The target was a DUF6968 domain-containing protein from Leptospira.

Target sequence: MKQQYKLGTVIAERELSLKVGRKKQTVLIRIGKPKISNDPKMDWYCPFQISKIGLDTIKAAHGIDSIQALLLAMKMIEAILVHFQKSNPGKLTWLNQEYLGFPLPETLETNLRKERVWRKTFKKKSVSAKRTDKK

Starting minibinder sequence: MEDESGLIRLRTVYARDEEELDRAVAEVRRLKAEAERDPKSYVVALVQLLSSGSYVVYIISFR

Here is the predicted structure of the unmutated complex.
Amino acid sequence: MKQQYKLGTVIAERELSLKVGRKKQTVLIRIGKPKISNDPKMDWYCPFQISKIGLDTIKAAHGIDSIQALLLAMKMIEAILVHFQKSNPGKLTWLNQEYLGFPLPETLETNLRKERVWRKTFKKKSVSAKRTDKK
Amino acid sequence: MEDESGLIRLRTVYARDEEELDRAVAEVRRLKAEAERDPKSYVVALVQLLSSGSYVVYIISFR
Repeated sequence: MKQQYKLGTVIAERELSLKVGRKKQTVLIRIGKPKISNDPKMDWYCPFQISKIGLDTIKAAHGIDSIQALLLAMKMIEAILVHFQKSNPGKLTWLNQEYLGFPLPETLETNLRKERVWRKTFKKKSVSAKRTDKK
Repeated sequence: MEDESGLIRLRTVYARDEEELDRAVAEVRRLKAEAERDPKSYVVALVQLLSSGSYVVYIISFR
């Protein structure tokens, strides 16, 4: 099942260089303005696109608000690019550096621990205010 | 939900509670173990809490 996102208004861009042997090409990263999801359970989403390396489909990250969605989108971009570098010939660079400048996602174990702790605290406060909605 | 763009697969898993999250994490761990057999294979996952108290899990794999 496919879900198609639209990029919409582009709010940020970055050009990376991919050199494969003697060939050099531009990889374009575009981030669209975060929007409230049509599915109310999914909160906000932030669309993004990585062009010109066979990854042209528009993807999105979700978050409780626009800032969390944007931050997660940038972490997903980093994860995709780093894995691309490991799985493909060539060298991705930004400003002649292998450091691409996107936020690094945490390890899965750290990520899970933090989200579970936050859920416990968040749900405890929300349950006090919304107890009847849960039953 | 999957998005296959040649070299990557992106799966998005909605987990309503801790039990569903545990199942999604077990799947991620299984995929990572399988990927260890191929040095070109790689799996990463990101988890995000939503306001409903549910989670979304993004599973990104390369071949």

All structures and changes in binding described here were predicted by computation, and none was measured.

The first mutant carried L46F, in the binder's third strand, where leucine lay against the target's L72, K75 and M76. Predicted binding after L46F was about the same, so the starting design remained the template for further mutations. Phenylalanine kept those contacts and also reached the target's A79 and P105, but touching more surface brought no clear benefit on its own.

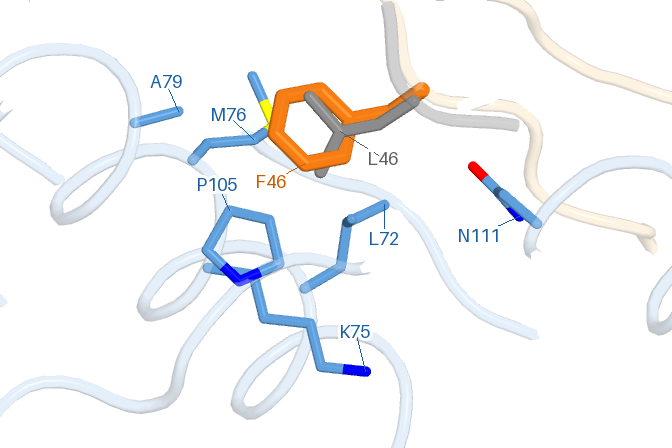
L46F, with the old side chain in gray, the new one in orange, and target residues including L72, M76, A79 and P105 in blue. The close-ups each come from a single predicted structure, whose polar contacts are dashed; only those that persist from model to model count as bonds in the text.

V44T/L46Y changed the same leucine along with the binder's V44, which rested on the target's H83. The pair was predicted to disfavor binding and was dropped. Y46 hydrogen-bonded to the backbone of the target's K75, while T44 lost H83 and only grazed A79. Either hydroxyl may have been costly to bury in a largely nonpolar patch, but their effects could not be separated.

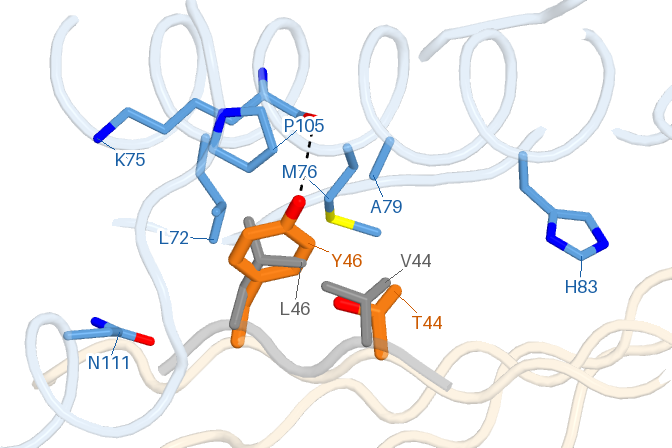
V44T/L46Y, with target residues including K75, M76, A79 and H83.

I8L/L46F combined the phenylalanine with a change in the second strand, where I8 touched the target's L55. I'd call this pair a predicted winner for binding, and it became the template. L8 kept L55 and added the target's I80, while F46 made the same contacts as in the single mutant. Since L46F alone had been neutral, the gain probably depended on leucine's different branching, whether by itself or together with the ring.

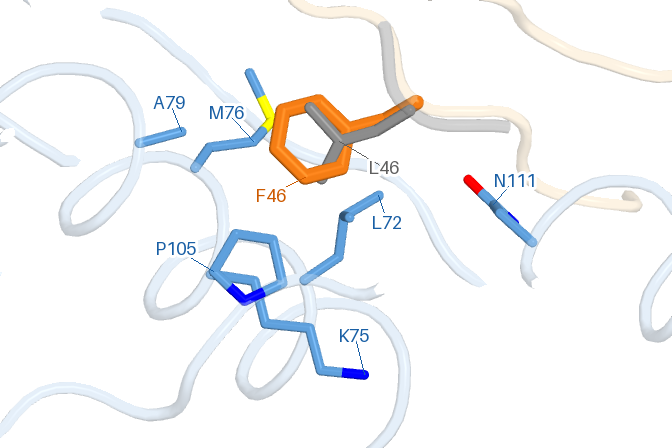
The L46F mutation of I8L/L46F, with target residues including L72, M76, A79 and P105.

L7N replaced a loop leucine that leaned on the target's F84. Under L7N, the computed affinity hardly moved, and the template was kept. Asparagine found no lasting partner, but the binder's D3 gained a salt bridge to the target's K59, and its G6 a backbone hydrogen bond to the target's G54. These may have offset the lost hydrophobic contact.

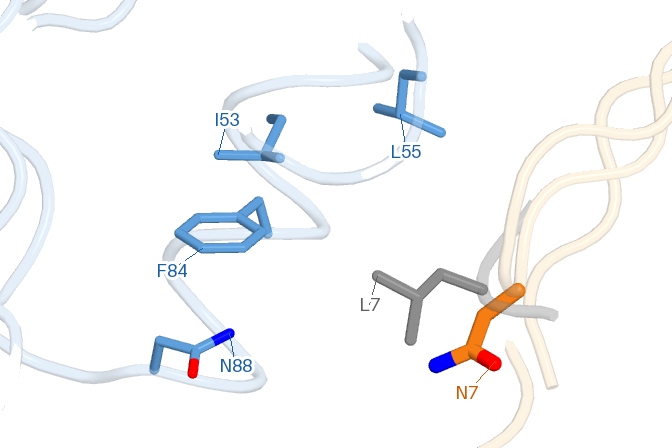
L7N, with the target's I53, L55, F84 and N88.

L8A/F46Y altered L8, which touched the target's L55 and I80, and F46, which sat among its L72, K75, M76, A79 and P105. In predicted binding, this was a large step backward from the template, and it was discarded. Alanine scarcely reached L55, and tyrosine lost A79 while bonding to the K75 backbone. A gap at position 8, a poorly accommodated hydroxyl at 46, or both could explain the drop.

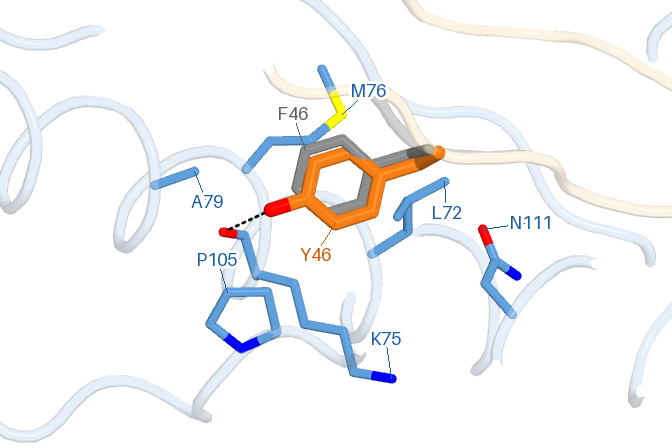
The F46Y mutation of L8A/F46Y, with target residues including L72, K75, M76 and P105.

V47N changed a third-strand valine that contacted the target's L112 and E115 and bonded through its backbone to N111. Modelled binding after V47N was weaker, so valine stayed. Asparagine touched the target's L108 and L112 and hydrogen-bonded to N111 and E115, while the binder's Q48 lost the target's L72. The new bonds probably did not repay the cost of stripping water from an amide beside two leucines.

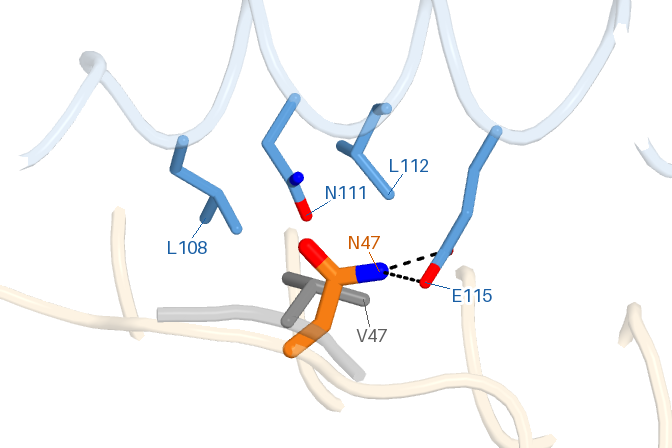
V47N, with the target's L108, N111, L112 and E115.

L21S shortened a residue in the binder's helix that lay against the target's L112 and R116. It had a neutral influence on predicted binding and was not kept. Serine gave up L112 but hydrogen-bonded to R116, which also gained contacts with the binder's E18 and Y55. These interactions may have made up for the missing leucine.

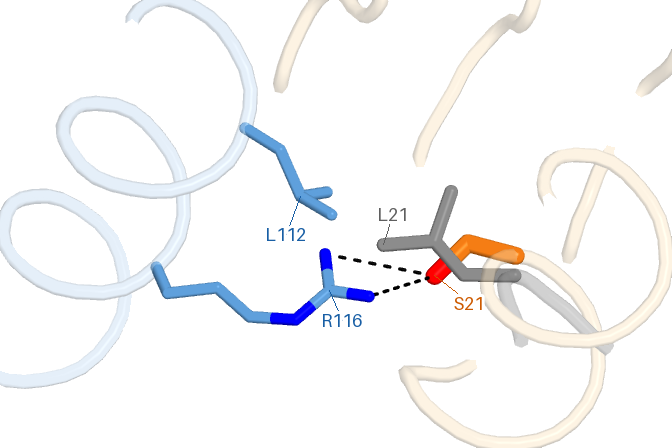
L21S, with the target's L112 and R116.

R63S replaced the binder's C-terminal arginine, which only brushed the target's S87. I'd call it neutral for predicted binding, and the template stood. Serine made no persistent contact, so there was probably little to gain or lose at this end of the chain.

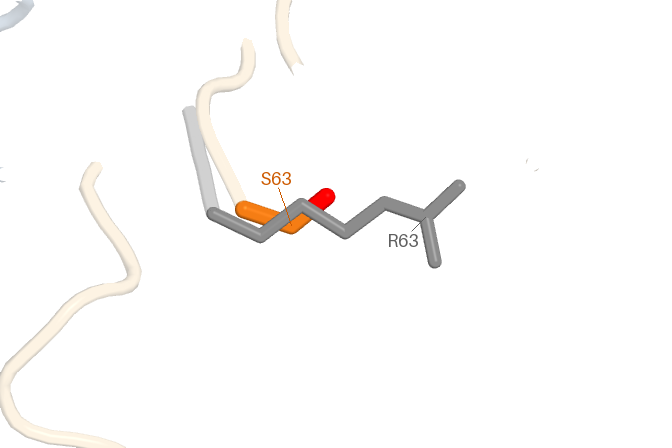
R63S, with no target residue near enough to be drawn.

M1L changed the opposite end, where the binder's methionine grazed the target's own M1 and K2. Under M1L, the expected affinity stayed about level, and methionine was retained. Leucine settled against the target's Q4, a contact between chain ends that was perhaps too peripheral to matter.

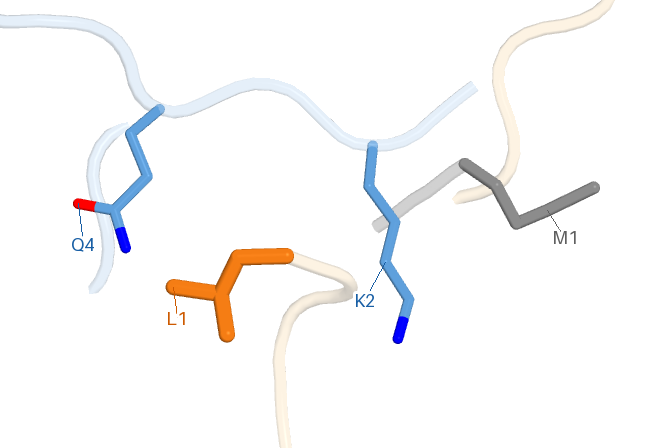
M1L, with the old binder laid onto the new pose beside the target's K2 and Q4.

Y42E put an acid in the third strand, where tyrosine had rested on the target's H83. In predicted binding it was an improvement over the template, which it replaced. Glutamate stayed against H83, hydrogen-bonded to it and formed a salt bridge with the target's K86. Elsewhere, the binder's D3 and L8 gained contacts with the target's K59. A carboxylate likely complemented the histidine and lysine better than the aromatic ring had.

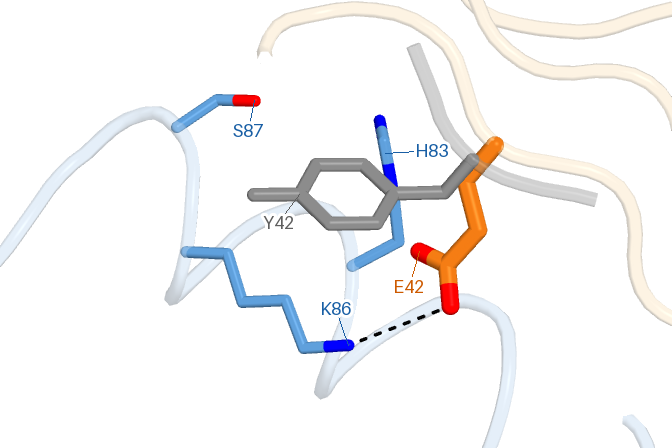
Y42E, with the target's H83, K86 and S87.

M1L/R29E changed the binder's M1, now touching the target's M1 and Q3, and reversed the charge of its helix residue R29, which paired with the target's E109. Predicted binding afterward was about the same, and neither mutation was adopted. L1 only skimmed Q3, while E29 lost the salt bridge and just reached the target's L108. That bridge apparently contributed little, as is common for ion pairs exposed to water.

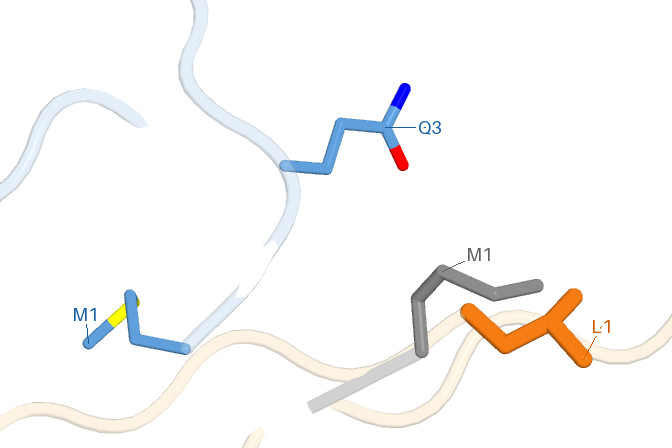
The M1L mutation of M1L/R29E, with the target's M1 and Q3.

S5D/Y58F altered the first and fourth strands. S5 touched the target's L55 and bonded to its G54 backbone, while Y58 lay on the target's A61, L72 and M76 and hydrogen-bonded to H62. The pair was predicted to favor binding and became the template. D5 lay along the target's L55 to T57, bonded to the D56 and T57 backbones and the T57 side chain, and formed a salt bridge with K59. F58 kept the ring contacts and touched H62 without bonding to it. The richer polar network, the removal of a hydroxyl from a hydrophobic site, or both may have helped, since neither mutation was tested alone.

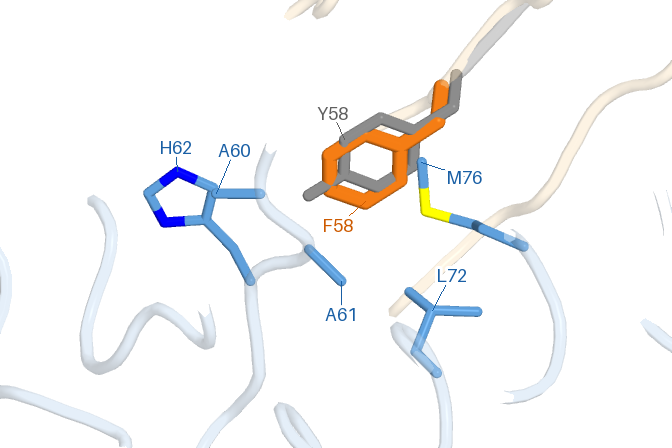
The Y58F mutation of S5D/Y58F, with target residues including A61, H62, L72 and M76.

D5E/F62V lengthened the aspartate in that network and shrank the fourth strand's F62, which covered the target's I80 and H83. Under these mutations the computed affinity moved downward, and the template was unchanged. E5 preserved the hydrogen bonds and salt bridge, although the binder's D3 lost its bond to the target's T57. V62 no longer reached I80. Lost hydrophobic cover was a plausible cause, but the longer acid could have contributed.

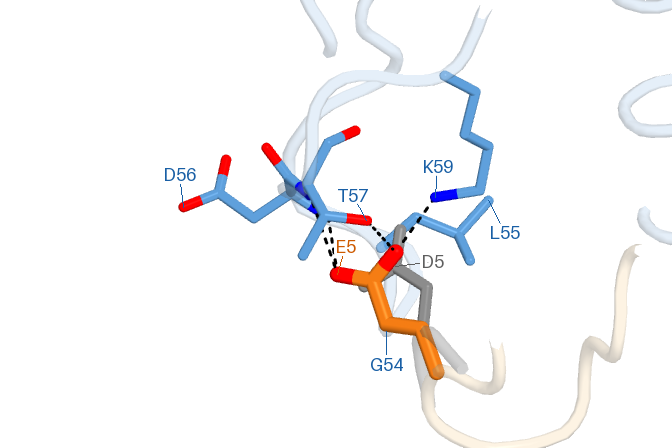
The D5E mutation of D5E/F62V, with target residues including L55, D56, T57 and K59.

D22W replaced a helix aspartate that formed a salt bridge with the target's R116. In modelled binding it was neither a gain nor a loss, so aspartate remained. Tryptophan spread over the target's L112 and R116, apparently trading a charge pair for surface contact of similar worth.

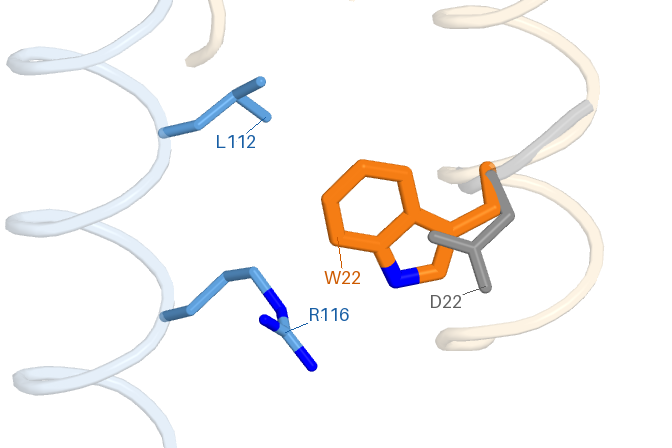
D22W, with the target's L112 and R116.

F62R exchanged the ring on the target's I80 and H83 for a positively charged side chain. Predicted binding after F62R was weaker, and phenylalanine was kept. Arginine lost I80 and hardly met H83, while more distant contacts were both gained and lost. Together with the mutant containing F62V, this suggested that position 62 needed a nonpolar group large enough to reach I80.

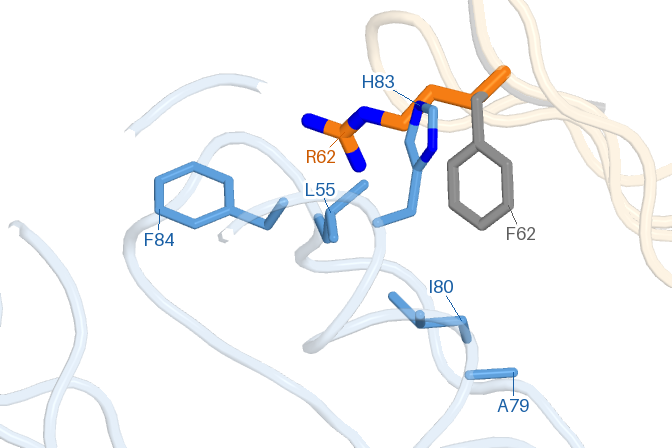
F62R, with target residues including I80, H83 and F84.

D3Y/S51D changed the first strand's D3, which bonded to the target's T57 and K59, and the loop residue S51, which held the target's D43 through both backbone and side chain. The pair was predicted to disfavor binding and was set aside. Y3 lay instead on the target's I53 and F84, and the binder's D5 lost its bonds to the target backbone. D51 kept only the backbone bond to D43. Disruption around D5 and repulsion between D51 and D43 were both plausible, and neither could be singled out.

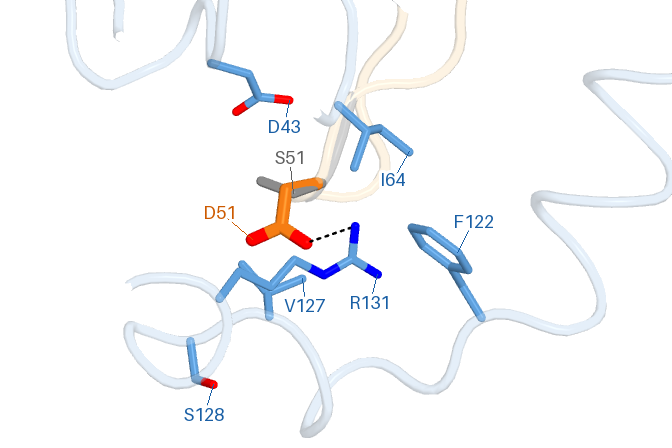
The S51D mutation of D3Y/S51D, with target residues including D43, I64 and F122.

The best design overall carried S5D/I8L/Y42E/L46F/Y58F. It was predicted to bind far better than the starting design, and its interface was modelled with confidence.

Final sequence: MEDEDGLLRLRTVYARDEEELDRAVAEVRRLKAEAERDPKSEVVAFVQLLSSGSYVVFIISFR

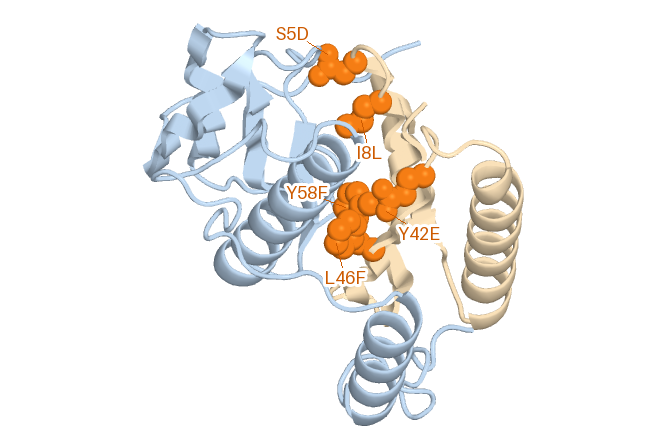
The whole final complex, with the target in pale blue, the binder in pale orange and the side chains that differ from the start as orange spheres.

For this target, the predictions favored a binder with a hydrophobic center: L8 reaching the target's L55 and I80, F46 and F58 over its L72 and M76, F62 on its I80 and H83, and V47 against its L112. Around that center they favored acids facing lysines and hydrogen-bond donors, with E42 at the target's H83 and K86, and D3 and D5 at its T57 and K59, while a neutral S51 faced its D43. Single mutations supported the choices at binder positions 42, 47 and 62, whereas support for the others came from pairs. Binder positions 1, 7, 21, 22, 29 and 63 tolerated the changes tried.

The predictions argued against asparagine at 47 and arginine at 62 and, less directly, against shrinking 8 or 62, placing tyrosine at 46, removing the acid at 3 or adding one at 51. Extra hydrogen bonds accompanied predicted gains at the polar rim, but did not rescue mutants that brought polar groups into the hydrophobic center.